# Nanobody edits against glucose-1-phosphate adenylyltransferase

The surface this nanobody covers is a patch of loops on glucose-1-phosphate adenylyltransferase from Lactobacillales, mixing aliphatic side chains with polar and charged ones. All structures and binding effects here are computed predictions, and none is an experimental measurement.

Target sequence, possibly a single domain of the enzyme: MEYIGEDNELHSRDRSWKIYSKNLIAPPNFITEEASVKNSLVVDGCFVSGKVNHSILSTNVQVKKDAEITDSFIMSGAIIGEGAKIKRAIVGENAVIGDGVEIDGTGKDVQVVGYNEVVGVPNED

Starting nanobody: DVQLQESGGGLVQAGGSLRLSCAASGSIDDFYVMGWWRQAPGKEREFVARITRSGPKKLADSVKGRFTISIDSAENTLALQMNRLKPEDTAVYYCFASNGRNYWGQGTQVTVSS

Modelled complex:
């Protein structure tokens, strides 16, 4: 598990950040130069190319380019599409959030996307 | 731009089987979701089956136990095995894939005669 960012921003090559990982099998996180990760916990195996603030990313989460995640818990294996905006939400294991999808729990209850749920595709029911 | 092409449709007697295939112009490993929807005359397009990249499958209740969805990575195709076909399965079957952007095939006609 990796906590990144203390106050406001993370430079991926900054020696001031503290990385802690206990998963002997999981690959290290990959955080692109375009990414911004602040006040967040990032577990091993994540690919992050978007903005993540005050959130938890579990194992093997993918955050695509220009996605924005705030005040959210993203469970293992979830995929967050390009430009998706996730705020005050729980995204279940292996859920797929399509490009540009907005999930916003601000002001009311936390929004929940269930495990294996796919958002932004044609109705499955 | 990704193109999807269905094949394997046709006319079949009730109780028979068909196998649909969907080929993608790019690698199917780039998609998060692939699946099949169908549209009968005069009806809305409805869900049949889908598979996510992590493996989980979902099938519509009306086809559970009769249809099987699968990925053939070596052939770069999505397949739908349809067994014990019924006249109500008659529809145009559309391949669907998403990498965050949604792509549809042109559709293949399946006709099940009584």
């Amino acid at each position: 598990m990796e906590y990144i960012g203390e106050d406001n921003e993370l430079h991926s090559r900054d020696r001031s950040w503290k990385i802690y990982s206990k998963n002997l099998i999981a690959p290290p996180n990959f955080i692109t130069e375009e990414a911004s990760v602040k006040n967040s916990l990032v577990v091993d195996g994540c690919f992050v190319s978007g903005k993540v603030n005050h959130s938890i990313l579990s194992t093997n989460v993918q955050v695509k380019k220009d996605a924005e995640i705030t005040d959210s818990f993203i469970m293992s294996g979830a995929i967050i599409g390009e430009g998706a905006k996730i705020k005050r939400a729980i995204v279940g294991e292996n859920a797929v959030i399509g490009d540009g999808v907005e999930i916003d729990g601000t002001g009311k209850d936390v929004q929940v996307v269930g495990y294996n749920e796919v958002v932004g595709v044609p109705n499955e029911d | 731009d990704v193109q999807l092409q269905e094949s394997g449709g046709g006319l079949v007697q009730a109780g028979g089987s068909l196998r649909l295939s969907c080929a993608a112009s790019g690698s199917i490993d780039d998609f998060y979701v692939m699946g099949w929807w169908r549209q009968a005359p005069g009806k809305e397009r409805e869900f049949v089956a889908r598979i996510t990249r992590s493996g989980p499958k979902k099938l519509a209740d009306s086809v559970k136990g009769r249809f099987t969805i699968s990925i053939d990575s070596a052939e770069n195709t999505l397949a739908l095995q349809m067994n014990r076909l019924k006249p109500e399965d008659t529809a145009v079957y559309y391949c669907f894939a998403s990498n965050g952007r949604n792509y549809w095939g042109q559709g293949t006609q399946v006709t099940v005669s009584s």

Numbering runs sequentially along each chain, not by an antibody scheme. At the start, the binder's CDR1 lays Tyr32 against target Lys64, Ile79 and Val96. Arg50 and Lys58 in CDR2 form salt bridges to target Glu124, while framework Trp37 and Trp104 rest on target Pro122. Each round edits the baseline, meaning the best design so far.

## Round 1: Lys57Thr

What the Lys57Thr variant does to predicted binding, relative to the baseline, is essentially nothing. Neither lysine nor threonine at this CDR2 position keeps a steady contact with the target, which probably explains why the loss of charge and length goes unnoticed. The baseline keeps Lys57.

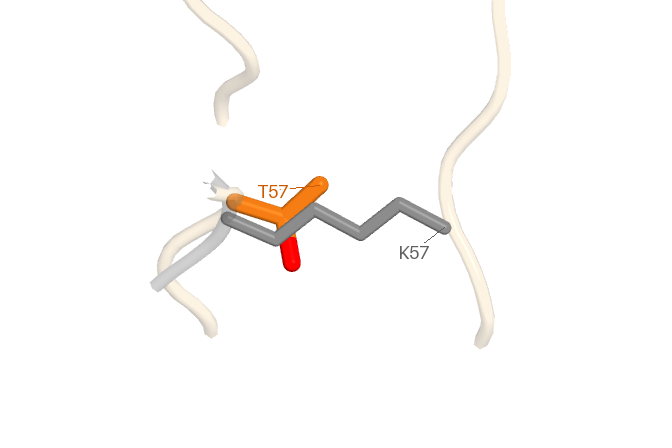
Lys57Thr in close-up, with the old side chain gray and the new one orange; target residues are blue in these views, but none is near enough to appear here. Dashes in these pictures mark polar contacts in a single prediction; the description keeps to bonds found in a majority of the models.

## Round 2: Ser98Phe

It seems from the model that Ser98Phe, placed in the baseline, is favorable to binding. The small CDR3 serine only grazes target Val121, whereas phenylalanine packs against target Val96 and Gly98. A flat, nonpolar ring plausibly suits a valine and the exposed backbone of a glycine. The pose shifts and binder Lys58 stops packing against target Glu124, but Phe98 joins the baseline.

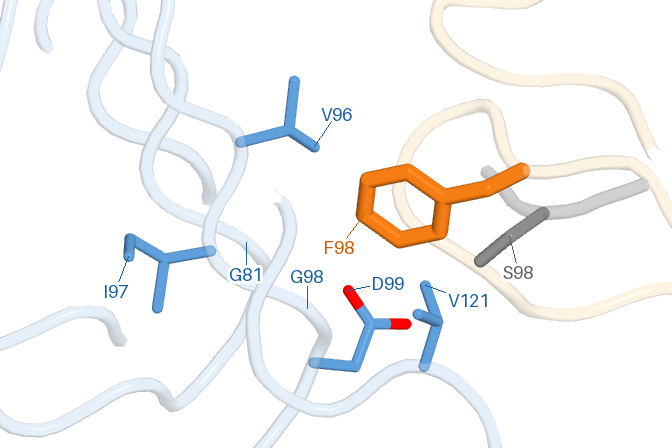
Ser98Phe with target Gly81, Val96, Ile97, Gly98, Asp99 and Val121.

## Round 3: Thr52Asn

The Thr52Asn variant's predicted affinity for the target is higher than the baseline's. In CDR2, threonine makes only marginal contact with target Val118, while asparagine hydrogen-bonds to the backbone of target Asn116. The amide reaches farther than threonine's hydroxyl, and the bond it finds is the likely source of the gain. Asn52 is carried forward.

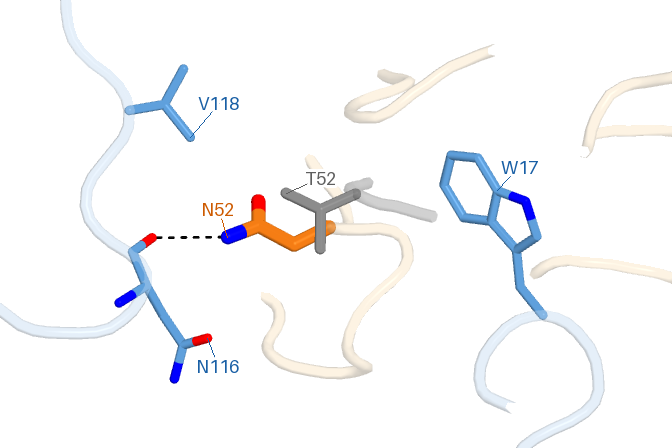
Thr52Asn with target Trp17, Asn116 and Val118.

## Round 4: Arg53Ser/Asn99Arg/Gly100Ser

If Arg53Ser/Asn99Arg/Gly100Ser is engineered into this binder, the target is predicted to find it a far tighter partner. In CDR3, Asn99 has no steady contact, but its replacement Arg99 forms salt bridges with target Glu82 and Asp99 and packs against the latter. The backbone hydrogen bond to target Asp99 passes from binder position 100 to Arg99, and Ser100 packs on that same aspartate. In CDR2, Arg53 gives up packing on target Trp17 and a backbone bond with Lys18, leaving a serine that just brushes target Ile79.

The pose shifts, and binder Tyr32 gains packing on target Gly81 and hydrogen bonds to Asp99 and the Glu82 backbone. Hydrogen bonds are lost from binder Tyr32, Trp37 and Asn52 to target Lys64, Asn123 and Asn116, respectively. Arginine is a natural match for the acidic pair, but this round cannot apportion credit. All three edits enter the baseline.

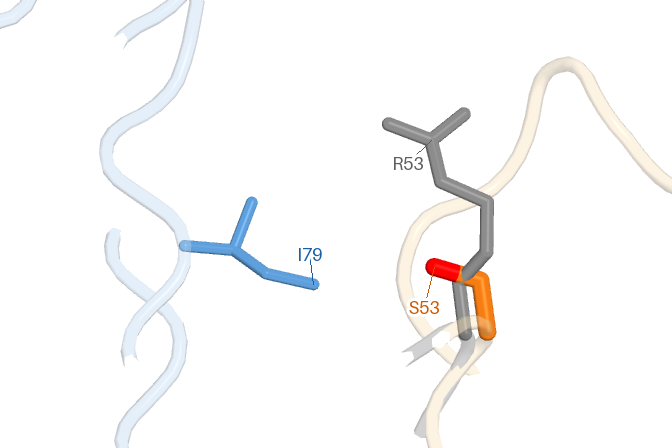
Arg53Ser with target Ile79, the old binder laid onto the new pose.

## Round 5: Ser54Asn/Pro56Val

If the binder undergoes Ser54Asn/Pro56Val, its complex with the target is expected to form more readily. Both edits lie in CDR2. Ser54 only skims target Gln62, Gly77 and Ile79, whereas asparagine hydrogen-bonds to Gln62 and the Gly77 backbone. Valine packs on target Asn94, as the proline does.

Elsewhere, binder Tyr32 gains packing on target Gly98, and binder Asn52 loses hydrogen bonds to target Asn116 and the Asn94 backbone. The new amide bonds offer one explanation, though replacing proline may also free the loop. Both edits are kept.

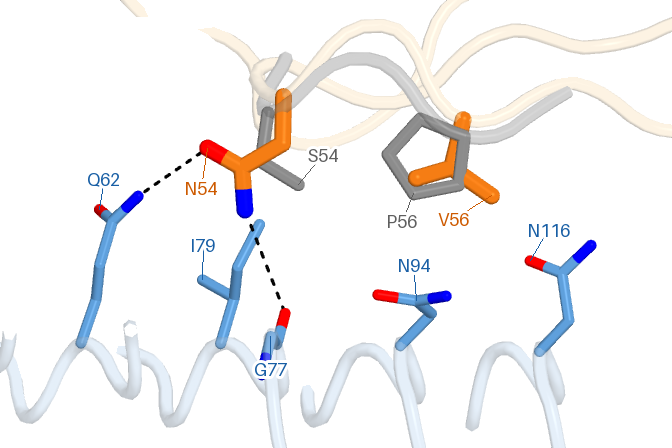
Ser54Asn/Pro56Val with target Gln62, Gly77, Ile79, Asn94 and Asn116.

## Round 6: Tyr32Leu/Val33Trp/Arg50Tyr

The predicted verdict on Tyr32Leu/Val33Trp/Arg50Tyr is a major setback. In the baseline, binder Tyr32 spreads across target Lys64, Ile79, Gly81, Val96, Gly98 and Asp99, and Val33 sits on target Val96 and Val118. Binder Arg50 hydrogen-bonds to target Asn116 and pairs with Glu124.

The variant cannot be placed confidently, so its contacts are unknown. Leucine lacks the hydroxyl, tryptophan adds much bulk and tyrosine lacks the charge; any of these could be responsible. The baseline stands.

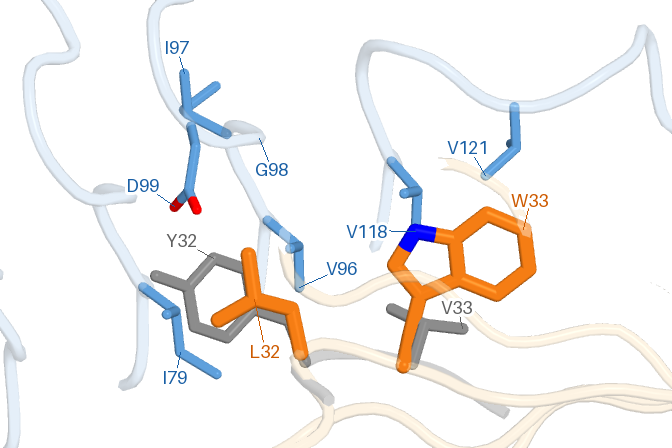
Tyr32Leu/Val33Trp laid onto the earlier design's pose, with target Ile79, Val96, Ile97, Gly98, Asp99, Val118 and Val121.

## Round 7: Arg50Glu/Ser100Asn

What Arg50Glu/Ser100Asn does to modelled binding is reduce it sharply. Glu50 has only a faint contact with target Val118, and the arginine's bonds to target Asn116 and Glu124 are gone. Asn100 keeps the packing on target Asp99 and adds packing and a backbone hydrogen bond with Val121.

Binder Asn52 and Asn54 pick up contacts, but Tyr32, Val33 and Trp37 each lose packing. Reversing the charge that paired with target Glu124 is the likeliest cause, although it is not tested alone. Neither edit is kept.

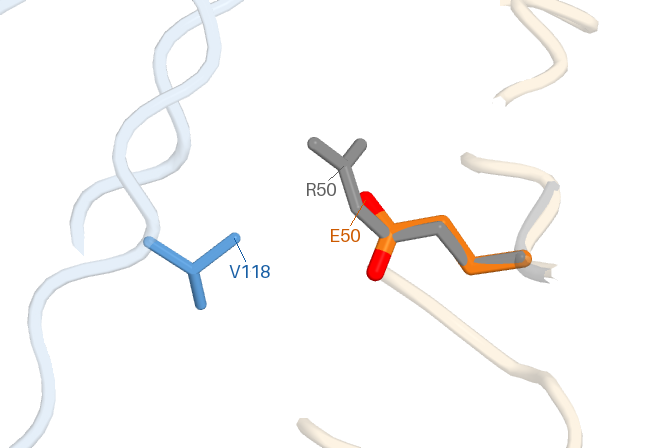
Arg50Glu with target Val118, the old binder laid onto the new pose.

## Round 8: Phe98Pro

It seems that Phe98Pro is strongly unfavorable to predicted binding. The baseline's phenylalanine now covers target Gly98, Val118, Gly120 and Val121, of which proline reaches only Val121. CDR1 also suffers: Tyr32 leaves target Gly98, and Val33 leaves target Val96 and Val118. Since serine also does less well here, the large ring appears to fill space that small residues cannot, and proline may additionally distort CDR3. Phe98 stays.

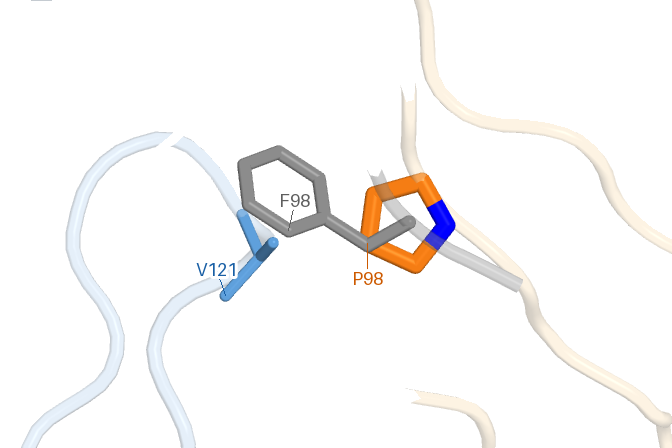
Phe98Pro with target Val121, the old binder laid onto the new pose.

## Round 9: Tyr32Ser/Arg50Gly

The Tyr32Ser/Arg50Gly variant's computed affinity is far lower than the baseline's, and no reliable pose emerges. Serine retains a hydroxyl but lacks the ring that carries it toward target Glu82 and Asp99. Glycine offers no side chain to target Asn116 or Glu124. Stripping both sites plausibly removes too much of the interface, though their shares cannot be separated. The baseline is unchanged.

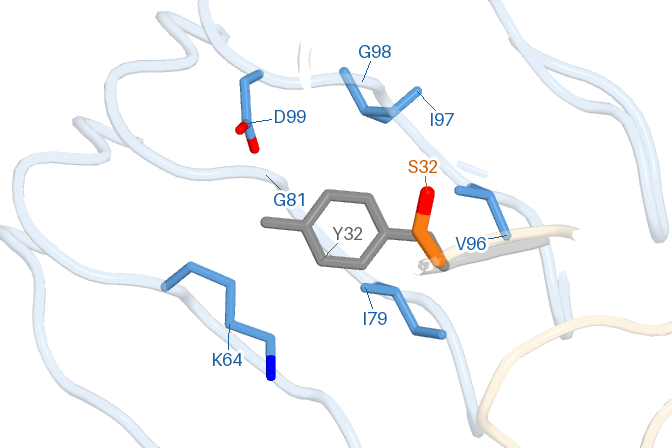
Tyr32Ser laid onto the earlier design's pose, with target Lys64, Ile79, Gly81, Val96, Ile97, Gly98 and Asp99.

## Round 10: Asn54Thr/Ser100Asp

With Asn54Thr/Ser100Asp built in, the target is predicted to find the binder a looser partner. Threonine merely grazes target Gln62 and Ile79, without asparagine's hydrogen bonds to Gln62 and Gly77. Asp100 packs on target Asp99 as serine does, but sets one carboxylate beside another. Lost bonds, repulsion or both could explain the decline, and the pair is dropped.

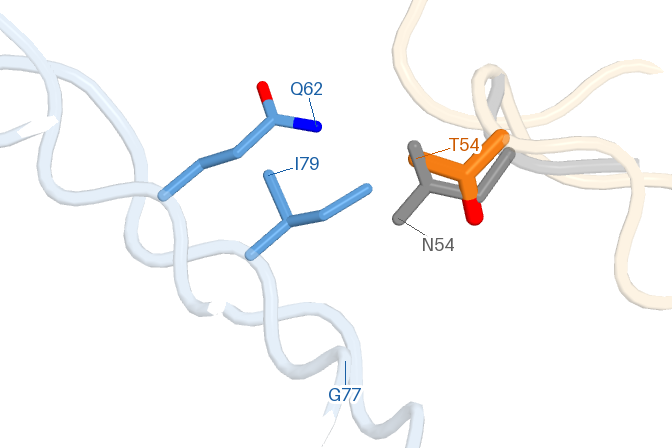
Asn54Thr with target Gln62, Gly77 and Ile79.

## Round 11: Ser53Arg

If the binder undergoes Ser53Arg, the complex is expected to form less readily. Serine scarcely meets target Ile79, while the restored arginine brings a positive charge close to target Lys64. Binder Tyr32 also loses its packing on target Gly98. This isolated reversal suggests that serine helps by avoiding repulsion, and that it contributed to the gain in round 4. Ser53 stays.

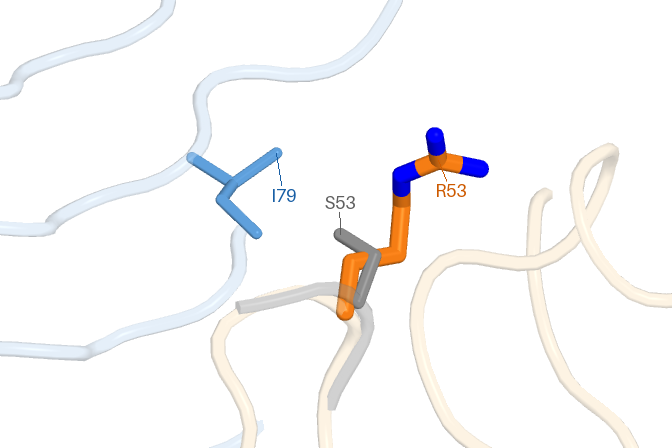
Ser53Arg with target Ile79.

## Round 12: Asn54Tyr/Asn102Phe

In prediction, Asn54Tyr/Asn102Phe amounts to a severe setback. Both baseline asparagines bond to target glycine backbones, Asn54 to Gly77 and Asn102 in CDR3 to Gly120, and Asn54 also reaches target Gln62. The aromatic replacements remove these amides and demand more room. With no trustworthy pose for the variant, crowding and lost bonds remain conjectures. Neither edit is adopted.

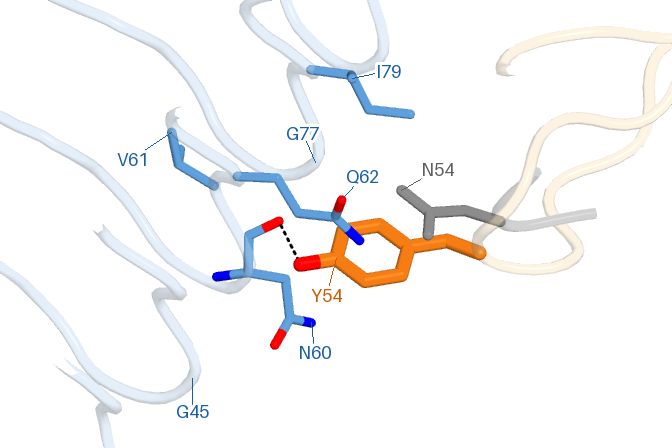
Asn54Tyr with target Gly45, Asn60, Val61, Gln62, Gly77 and Ile79.

## Round 13: Tyr32Lys

What Tyr32Lys does to predicted binding is weaken it greatly, leaving no dependable pose. This edit isolates the CDR1 tyrosine, which packs on target Ile79 and Val96 and hydrogen-bonds to Asp99 and the Glu82 backbone. Lysine might seem suited to those acids, but it has no flat ring and would bring its charge near target Lys64. The site apparently needs tyrosine's shape and polarity, and Tyr32 is retained.

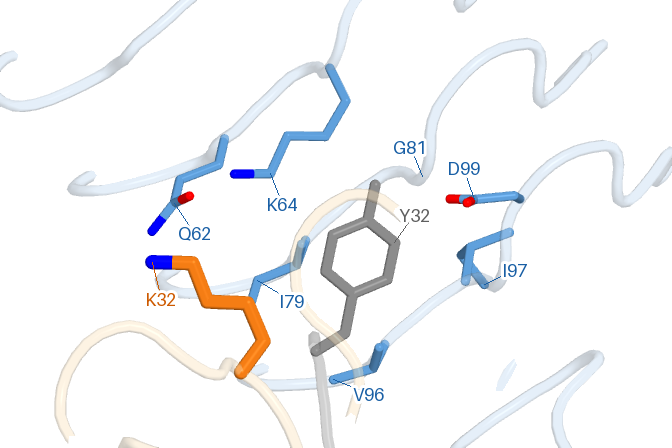
Tyr32Lys with target Gln62, Lys64, Ile79, Gly81, Val96, Ile97 and Asp99.

## Round 14: Phe96Ile/Ser100Thr/Asn102Ile

It seems that Phe96Ile/Ser100Thr/Asn102Ile, all in CDR3, is unfavorable to modelled binding. Isoleucine at 96 loses the phenylalanine's slight touch on target Val121, while Thr100 adds a hydrogen bond to target Asp99. Ile102 trades the bond to the target's Gly120 backbone for packing on Pro122, and framework Trp37 and Trp104 both lose that proline. The new contacts apparently fail to repay the losses, though no single edit can be blamed. The baseline holds.

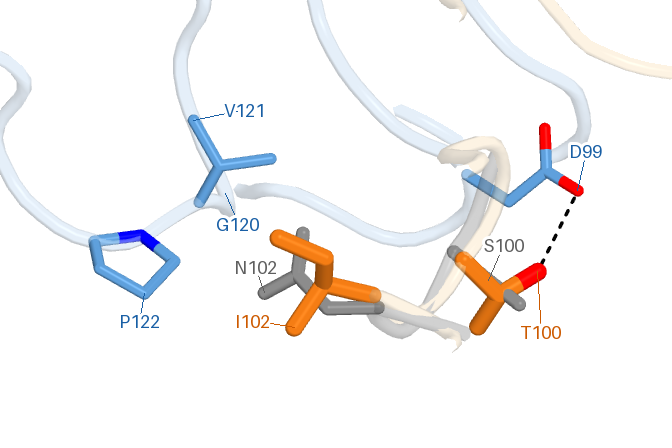
Asn102Ile and Ser100Thr with target Asp99, Gly120, Val121 and Pro122.

## Round 15: Tyr32Phe/Arg99Gln

The Tyr32Phe/Arg99Gln variant's predicted affinity falls far below the baseline's, and its placement is uncertain. Phenylalanine keeps the ring but drops the hydroxyl, and glutamine is polar but cannot form salt bridges. Both original residues engage target Glu82 and Asp99, so the result suggests that this acidic pair matters, without showing which binder partner matters more. Both edits are discarded.

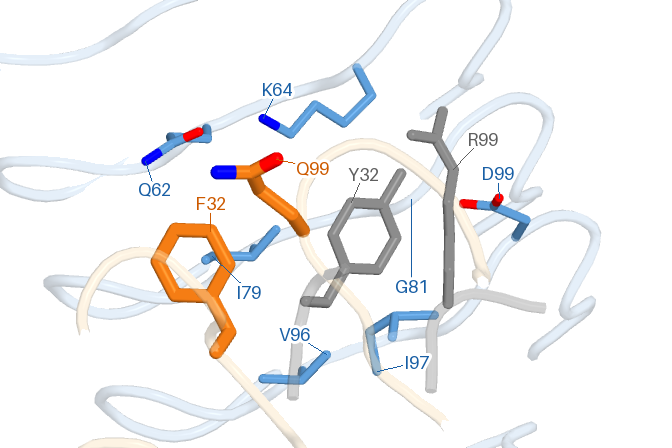
Tyr32Phe/Arg99Gln with target Gln62, Lys64, Ile79, Gly81, Val96, Ile97 and Asp99.

## Round 16: Val56Tyr

If Val56Tyr is introduced, the target is expected to find the binder a looser partner. Tyrosine extends valine's packing on target Asn94 to Tyr115 and Asn116. Binder Asn52 gains contacts with target Val96 and Asn116, and binder Lys58 gains a salt bridge to target Asp125. However, binder Asn54 loses its bond to target Gln62, and Lys58 its packing on target Glu124. The ring may displace CDR2, but the contacts do not clearly explain the decline. Val56 stays.

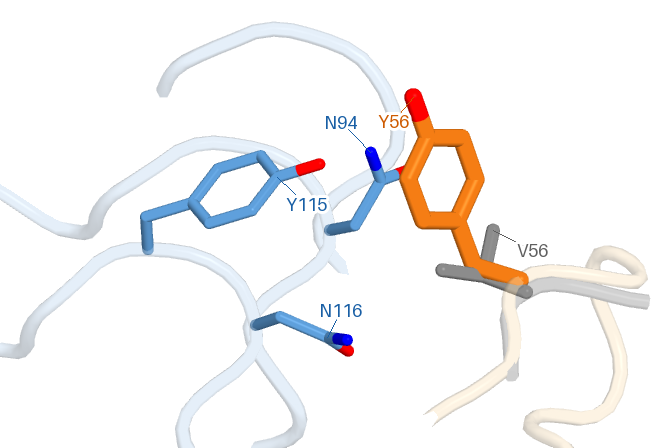
Val56Tyr with target Asn94, Tyr115 and Asn116.

## Round 17: Lys57Thr

If the present baseline undergoes Lys57Thr, the complex is predicted to form about as readily. Binder position 57 now hydrogen-bonds to target Asn116, but through its backbone, which threonine supplies as well as lysine. As in round 1, the side chain appears to matter little, and Lys57 remains.

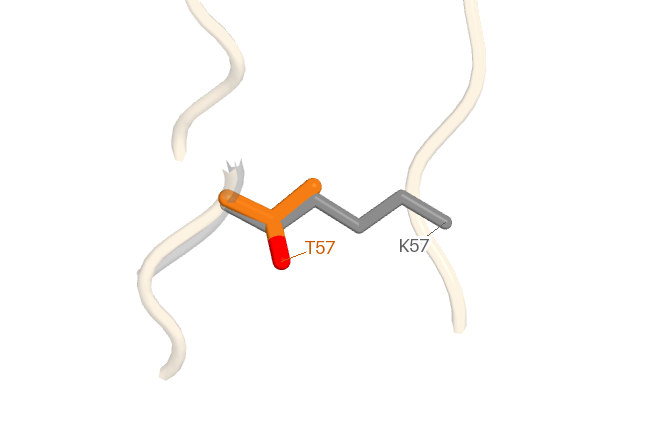
Lys57Thr, with no target residue close enough to be drawn.

## The best design and what the target favors

The best design is the baseline from round 5, carrying Thr52Asn/Arg53Ser/Ser54Asn/Pro56Val/Ser98Phe/Asn99Arg/Gly100Ser. It is predicted to bind far better than the starting nanobody, with a confidently modelled interface.

Its sequence: DVQLQESGGGLVQAGGSLRLSCAASGSIDDFYVMGWWRQAPGKEREFVARINSNGVKKLADSVKGRFTISIDSAENTLALQMNRLKPEDTAVYYCFAFRSRNYWGQGTQVTVSS

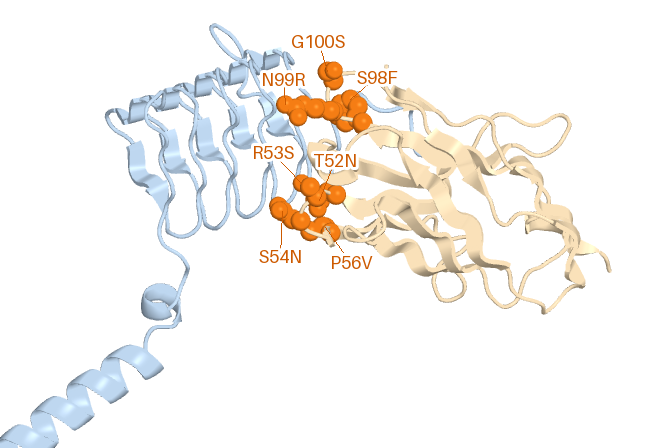
The whole final complex, with the target pale blue, the binder pale orange and side chains that differ from the start as orange spheres.

The predictions favor an aromatic center: binder Tyr32 over target Ile79 and Val96, and Phe98 over target Gly98, Val118 and Val121, with Val33 alongside. These positions have the clearest support from single edits. They also favor positive charges facing the target's acids, with Arg99 at Glu82 and Asp99, and Arg50 and Lys58 at Glu124. The arginines are tested only in combinations, and Lys58 is never varied.

Around this center, the favored designs keep compact amides at binder positions 54 and 102 to bond with target backbone, and framework tryptophans on target Pro122. Asn52 helps when introduced but holds no steady contact in the final pose. Position 57 accepts lysine or threonine.

The predictions disfavor replacing Tyr32 or shrinking Phe98, putting a positive charge at 53 near target Lys64, and placing a bulky ring at 56. More tentatively, they argue against acids at binder positions 50 and 100 and aromatics at 54 and 102.